# Substitutions in a nanobody against a DUF5659 domain-containing protein

The target is a DUF5659 domain-containing protein from the Microgenomates group: MQNSDGESMKNIMPQEYKTKDLGESAALICKSARLLRLERQFDFFWFVFSDKKFCQKITDDYWYGELLVNAKSYQNALRTLKDRLFAQNQ

The starting nanobody, numbered sequentially along its chain: QVQLQESGGGLVQAGGSLRLSCAASAAGLTIDFMGWYRQAPGKERAAAAAALIDGSILAADSVKGRFTISRDNAKNTVYLQMNSLKPEDTAVYYCAALRFGGAVRLYWGQGTQVTVSS

Structure prediction before any mutation:
Amino acid sequence: MQNSDGESMKNIMPQEYKTKDLGESAALICKSARLLRLERQFDFFWFVFSDKKFCQKITDDYWYGELLVNAKSYQNALRTLKDRLFAQNQ
Amino acid sequence: QVQLQESGGGLVQAGGSLRLSCAASAAGLTIDFMGWYRQAPGKERAAAAAALIDGSILAADSVKGRFTISRDNAKNTVYLQMNSLKPEDTAVYYCAALRFGGAVRLYWGQGTQVTVSS
């Protein structure tokens, strides 16, 4: 029976998580989510992370206002993201 | 909507200096990042220097020590002082702005030509 998602057991690679929000992205980094790349879409950037399920748990807490992070780590994550944005243009 | 107006480009001999200015009109919007990118003929547009609203500075290794960026937040204006210019600095210099509210948004100026003769 063809399952509804169309994926076979041979394709068990984790799905990616994408967000346009800088603050959410910094929170994900603080929780050890892996930033894979930035993708440009016209005048916007997507921050692309591995492991969608892991990221969704963290981002749910972030948007609900319940996520706790180390303050220095959050500032460091923001700085890292700003450095990546600066270097991104082609 | 953010509009960027560059000025200060031109022709200069090697070893000389130029000062670029970029004024942003933003109608009450916060501009978190203002900076300069440059594109030499046949090359990708590459980052040169940027100033963030909090006073932080970013600069490419290729321009450190020679280019100085400064920002006047009250005027939404960024300045690039270019000293010890080399022929390889010849490029179109583009002002760029990023806003971090919601999605990260990128805005470009029209570009100003800098030509450094040997």

Every structure and outcome we discuss is computed, and none has been measured.

## Trial 1: Arg105Glu

For the binder carrying Arg105Glu in CDR3, predicted association is less favorable than for the starting design. Arginine lies against target Phe44, whereas glutamate only grazes target Asp43. We can infer that a negative charge is unwelcome beside that aspartate, so we keep arginine.

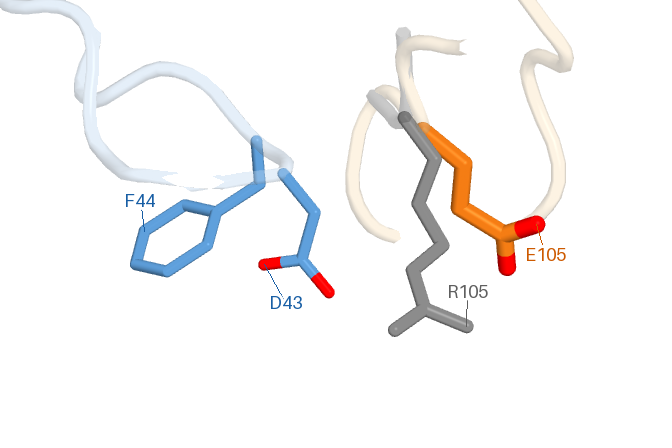
Arg105Glu near target Asp43 and Phe44, with the old side chain gray, the new one orange and target residues blue. Throughout, dashed lines are the polar contacts of just the one model drawn; the text goes by what most predictions agree on, which may be fewer bonds.

## Trial 2: Phe33Met and Ala103Val

With Phe33Met in CDR1 and Ala103Val in CDR3, predicted binding improves. Methionine takes over the contact with target Phe86, while valine keeps target Lys20 but leaves Phe44. Nearby, binder Gly102 gains a backbone hydrogen bond with target Leu22, and binder Val104 gains Leu22 and Phe45. We cannot divide the credit, and both substitutions enter the working design.

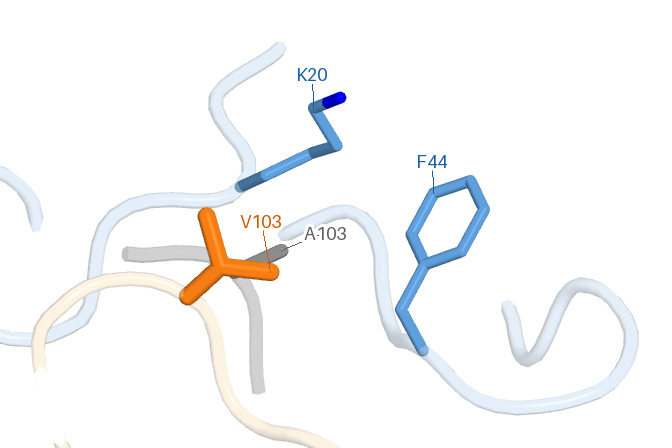
Ala103Val with target Lys20 and Phe44.

## Trial 3: Val103Gln

For this binder, Val103Gln is predicted to hinder binding. Glutamine reaches target Phe44 as well as Lys20, but the contacts just gained by binder Gly102 and Val104 disappear. A longer, polar side chain may unsettle the loop, and valine stays.

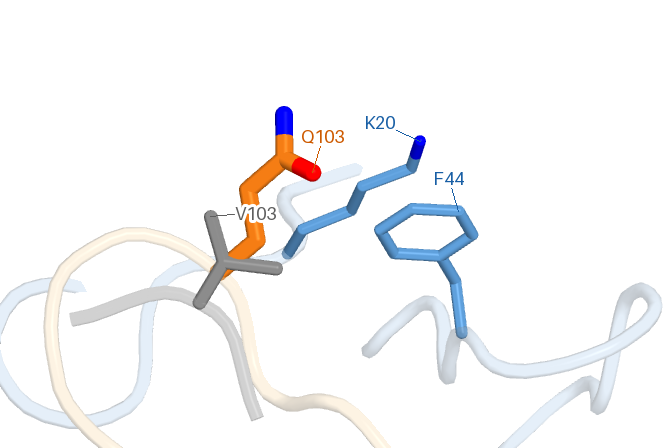
Val103Gln with target Lys20 and Phe44.

## Trial 4: Ala50Leu and Ala59Tyr

The complex bearing Ala50Leu and Ala59Tyr, both in CDR2, is predicted to be far looser than the working design's. Ala50 rests against target Phe86 and Ala59 brushes it, but neither replacement holds a lasting contact. Binder Tyr37 also loses its hydrogen bond to the Phe86 backbone. Together, the bulkier side chains probably crowd out the ring, so we keep both alanines.

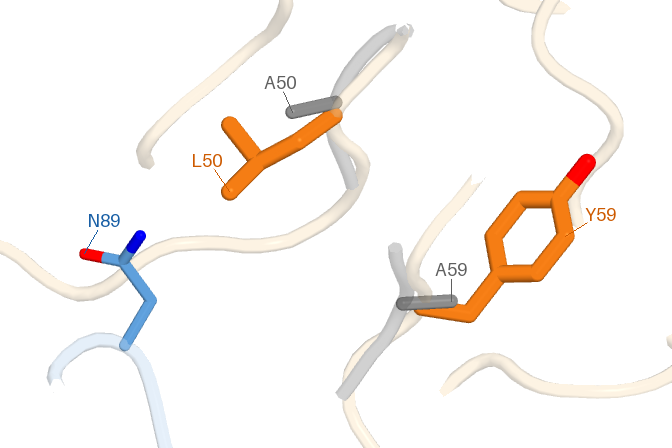
Ala50Leu and Ala59Tyr with target Asn89, showing the old binder laid onto the new pose.

## Trial 5: Ala59Phe and Val103Glu

With Ala59Phe and Val103Glu, modelled association is weaker than for the working design. Phenylalanine, like alanine, only skims target Phe86. Glutamate adds target Phe44, but binder Val104 loses target Leu22. That echoes the glutamine trial, although either substitution could be responsible, and neither is retained.

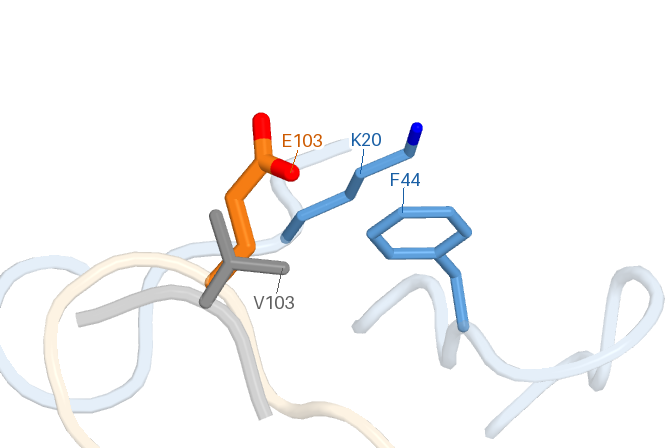
Val103Glu with target Lys20 and Phe44.

## Trial 6: Met33Ala and Leu106Thr

Turning to Met33Ala and, in CDR3, Leu106Thr, predicted binding suffers greatly. Alanine falls short of target Phe86. Leucine touches target Arg40, Asp43, Phe45 and Asn89 and pairs backbones with Asp43, while threonine keeps only Asn89, now with a hydrogen bond. Lost reach at either position could explain this, and we discard both substitutions.

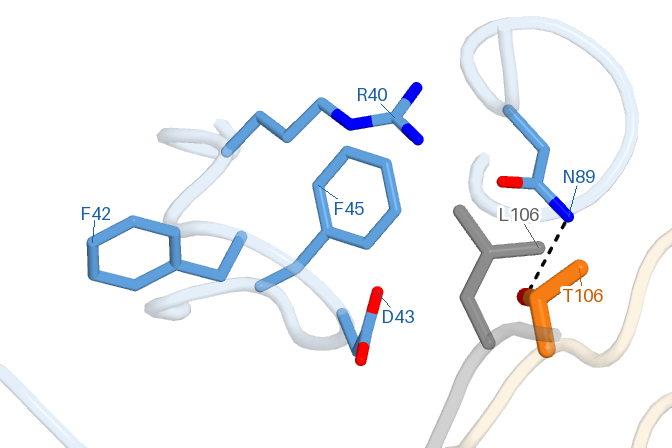
Leu106Thr with target Arg40, Phe42, Asp43, Phe45 and Asn89.

## Trial 7: Leu106Lys

Leu106Lys is expected to help binding. Lysine preserves the contact with target Phe45 and the backbone bond with Asp43. It adds hydrogen bonds from its own backbone to target Arg40, and to the backbones of target Gln88 and Gln90. Binder framework residues Glu44 and Arg45 now bond to target Asn89 too.

Lysine seems to suit this site by offering both a hydrocarbon stem and an amino group that reaches the target's tail. It joins the working design.

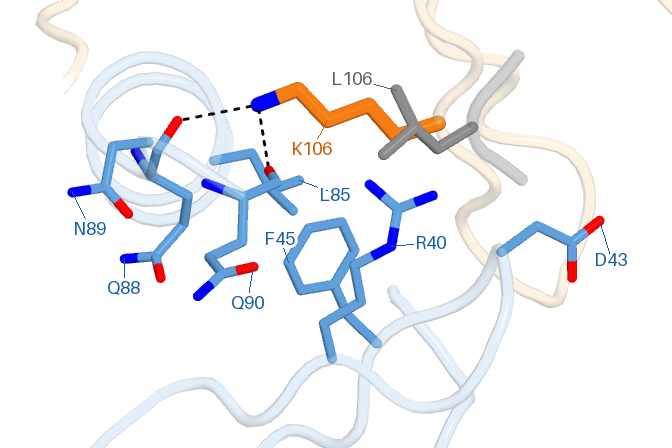
Leu106Lys with target Arg40, Asp43, Phe45, Leu85, Gln88, Asn89 and Gln90.

## Trial 8: Leu58Ile

The complex bearing Leu58Ile in CDR2 is likely no different in predicted strength from the working design's. Isoleucine keeps target Phe86 and adds Asp83, while binder Leu98 loses target Leu85. These similar hydrophobic side chains appear interchangeable here, and leucine stays.

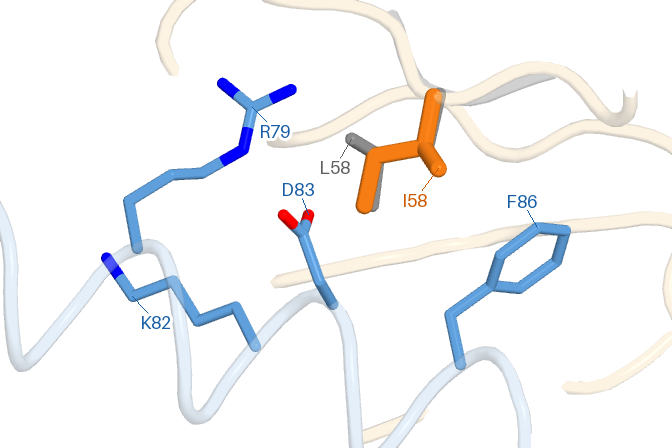
Leu58Ile with target Arg79, Lys82, Asp83 and Phe86.

## Trial 9: Phe100His

For the binder carrying Phe100His in CDR3, predicted association is strongly disfavored relative to the working design. Phenylalanine spans target Leu22, Lys82 and Leu85, but histidine retains only Leu22. Binder Val104 also loses its backbone bond with target Phe45, and a new salt bridge from binder Asp32 to target Lys82 does not compensate. This patch apparently prefers the larger, nonpolar ring, which we keep.

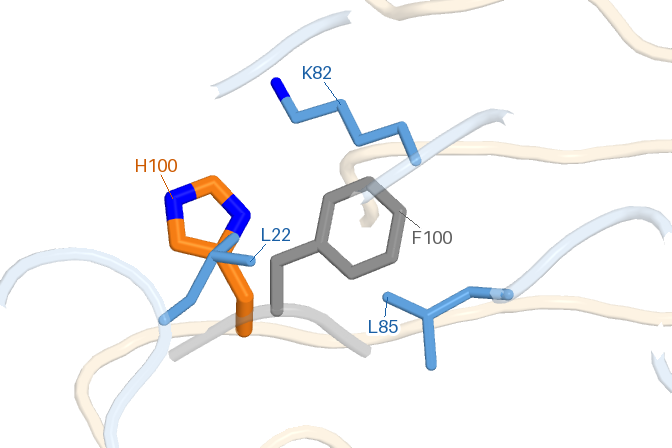
Phe100His with target Leu22, Lys82 and Leu85.

## Trial 10: Val103Ala

When Val103Ala restores the starting residue, predicted binding improves. In the current design, both side chains touch target Lys20 and Phe44, and alanine actually costs binder Gly102 its bond with target Leu22. The contacts do not explain the gain, but alanine is carried forward.

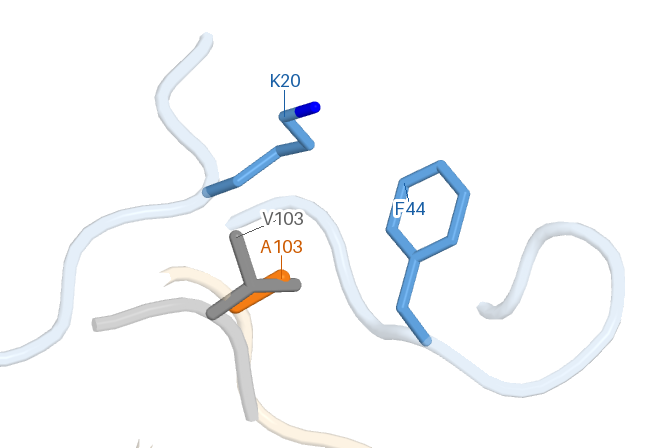
Val103Ala with target Lys20 and Phe44.

## Trial 11: Leu52Phe and Leu98Phe

Together, Leu52Phe in CDR2 and Leu98Phe in CDR3 hinder predicted binding. Each ring keeps the leucine's partner, target Lys82 for position 52 and Leu85 for position 98, while binder Met33 loses its contact with Lys82. The extra bulk finds no new partners, and both leucines remain.

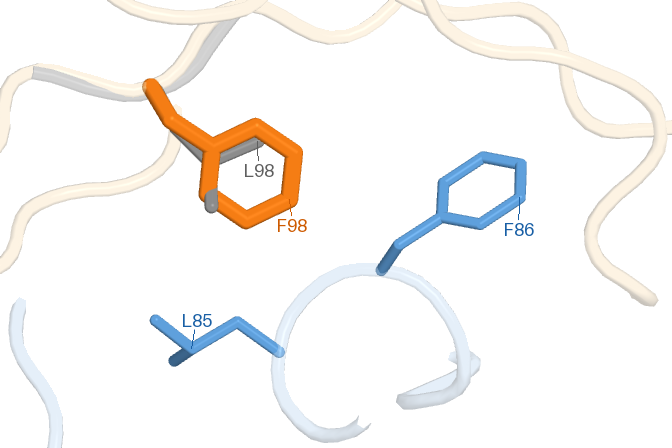
Leu98Phe with target Leu85 and Phe86.

## Trial 12: Met33Leu and Leu52Ala

The complex bearing Met33Leu and Leu52Ala is expected to be looser than the working design's. Methionine touches target Lys82 and Phe86, whereas leucine only grazes Phe86. At position 52, alanine loses Lys82 as well. Uncovering this part of the target's helix is a plausible cost, and we adopt neither substitution.

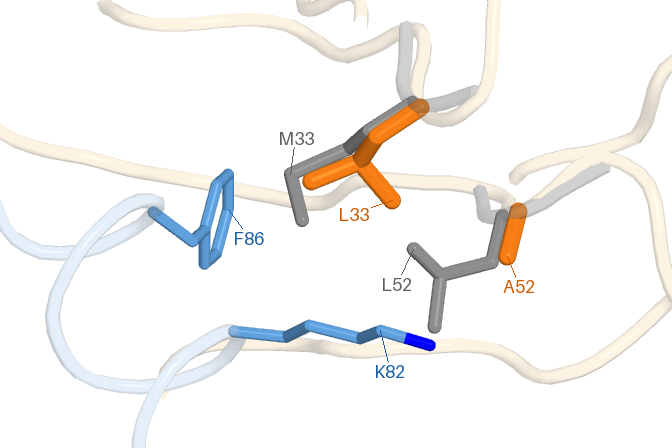
Met33Leu and Leu52Ala with target Lys82 and Phe86.

## Trial 13: Val104Leu

With Val104Leu in CDR3, modelled association is far less favorable than for the working design. Leucine keeps valine's contacts with target Phe47 and Leu85 and its backbone bond with Phe45. It even adds packing against Phe45 and a backbone bond with target Lys20, so the contacts do not account for the drop. Perhaps the compact, beta-branched valine better suits pairing with a strand, and it stays.

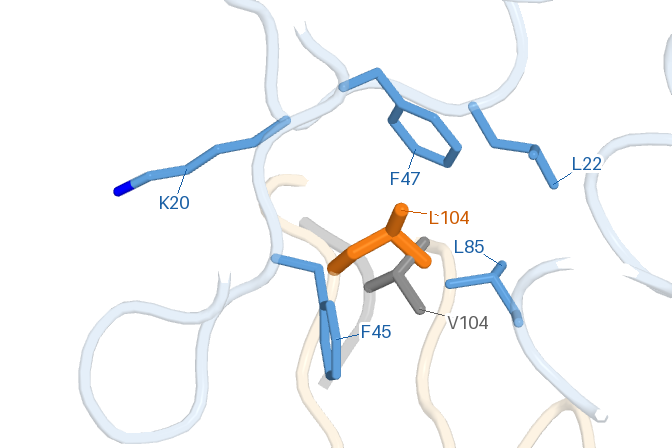
Val104Leu with target Lys20, Leu22, Phe45, Phe47 and Leu85.

## Trial 14: Leu98Phe

With Leu98Phe alone, predicted binding is essentially unaffected. Either side chain meets target Leu85, and binder Met33 again loses target Lys82. This suggests that the penalty in trial 11 comes from Leu52Phe, alone or in combination. We keep Leu98.

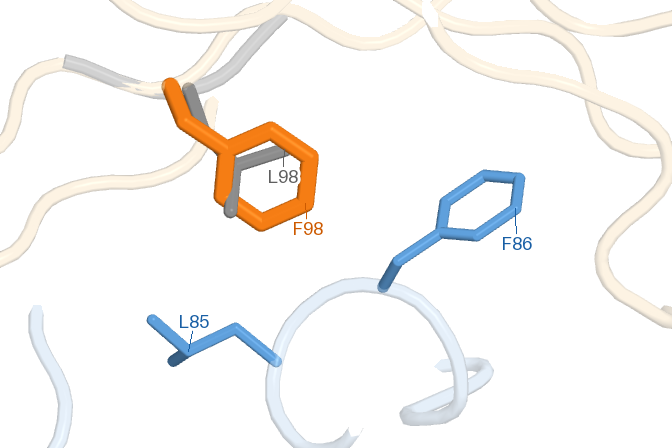
Leu98Phe with target Leu85 and Phe86.

## Trial 15: Lys106Asn

Lys106Asn is predicted to hinder binding severely. Asparagine keeps the backbone bond with target Asp43 and bonds to Asn89, but gives up target Arg40, Phe45, Gln88 and Gln90. Binder Glu44 and Arg45 lose their bonds to Asn89. Polarity without length appears insufficient, so lysine remains.

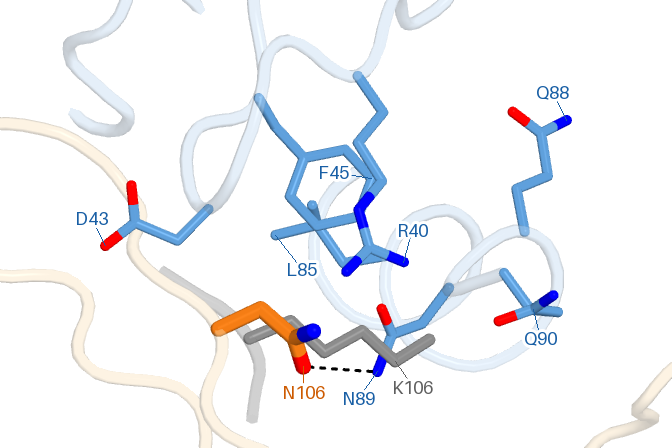
Lys106Asn with target Arg40, Asp43, Phe45, Leu85, Gln88, Asn89 and Gln90.

## Trial 16: Leu58Met and Gly102Lys

The complex bearing Leu58Met and, in CDR3, Gly102Lys is predicted to be tighter than the working design's. Leucine now touches target Asp83 and Phe86, and the longer methionine extends that coverage to Arg79 and Lys82. Position 102 only skims target Lys20 and Asp21, before and after. The contact changes point toward methionine, but no trial separates the substitutions, and both go forward.

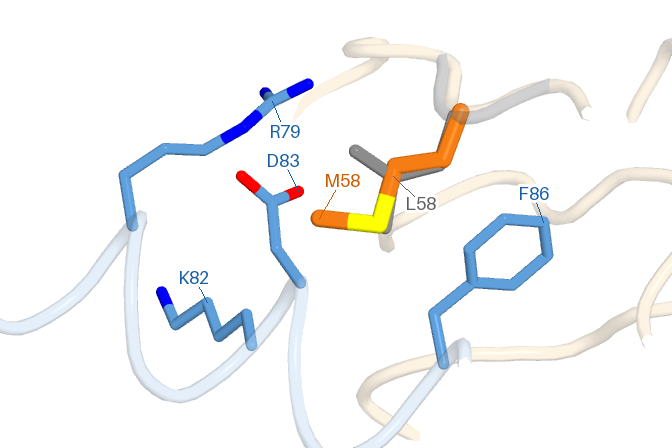
Leu58Met with target Arg79, Lys82, Asp83 and Phe86.

## Trial 17: Met33Thr and Lys106Glu

For the binder carrying Met33Thr and Lys106Glu, predicted association falls below that of the working design. Threonine loses target Lys82 and Phe86. Glutamate forms a salt bridge with target Arg40 but forfeits the bonds to the Gln88 and Gln90 backbones, where it lacks a donor like lysine's amino group. Either loss could matter, and we keep neither substitution.

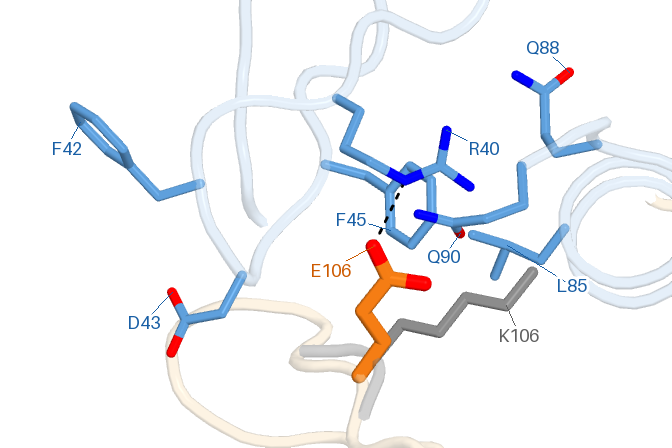
Lys106Glu with target Arg40, Phe42, Asp43, Phe45, Leu85, Gln88 and Gln90.

## Trial 18: Arg105Ser and Lys106Leu

With Arg105Ser and Lys106Leu, predicted binding suffers. Arginine lies against target Phe44 and now forms a salt bridge with Asp43, while serine only brushes them. Leucine keeps target Arg40, Asp43 and Phe45 but loses Gln88 and Gln90. The result agrees with the earlier single substitutions at these positions, and the working design stands.

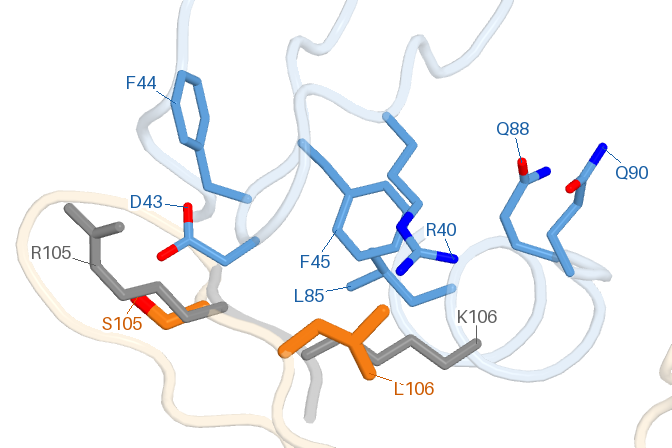
Arg105Ser and Lys106Leu with target Arg40, Asp43, Phe44, Phe45, Leu85, Gln88 and Gln90.

## What this target wants from a binder

The best design comes from trial 16 and carries Phe33Met, Leu58Met, Gly102Lys and Leu106Lys. It is predicted to bind far better than the start, with a confidently modelled interface.

Its sequence is: QVQLQESGGGLVQAGGSLRLSCAASAAGLTIDMMGWYRQAPGKERAAAAAALIDGSIMAADSVKGRFTISRDNAKNTVYLQMNSLKPEDTAVYYCAALRFGKAVRKYWGQGTQVTVSS

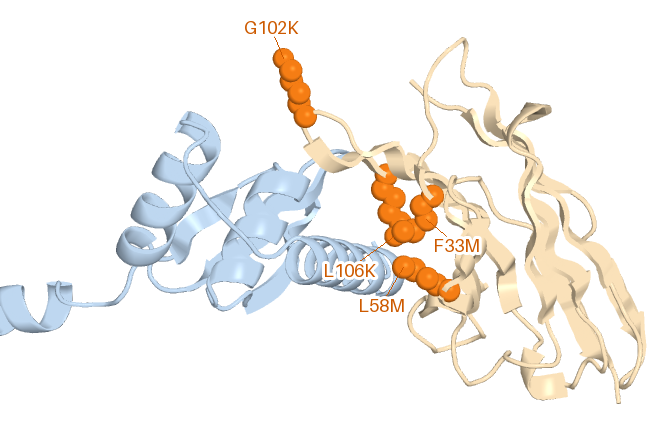
The whole final complex, with the target pale blue, the binder pale orange and side chains that differ from the start as orange spheres.

Around the target's helix at Lys82, Leu85 and Phe86, the predictions favor a fitted hydrophobic surface. Binder Met33 and Met58 supply flexible reach, Ala47 and Ala50 leave room for Phe86, and Tyr37 bonds to its backbone. Leu52 covers Lys82, Phe100 links Lys82 to target Leu22, and position 98 accepts leucine or phenylalanine.

Along the target's strand at Phe44 to Phe47, they favor a small residue at binder position 103, valine at 104 for backbone pairing, and arginine at 105 beside target Asp43. At 106 they favor lysine, long enough to touch target Phe45 and bond to the tail.

They disfavor histidine at binder position 100, a long polar residue at 103, leucine at 104, glutamate at 105 and a short polar residue at 106. Evidence from paired substitutions also cautions against enlarging positions 50 and 59 together, shortening 33 or resizing 52. Added contacts alone are no guarantee of tighter predicted binding.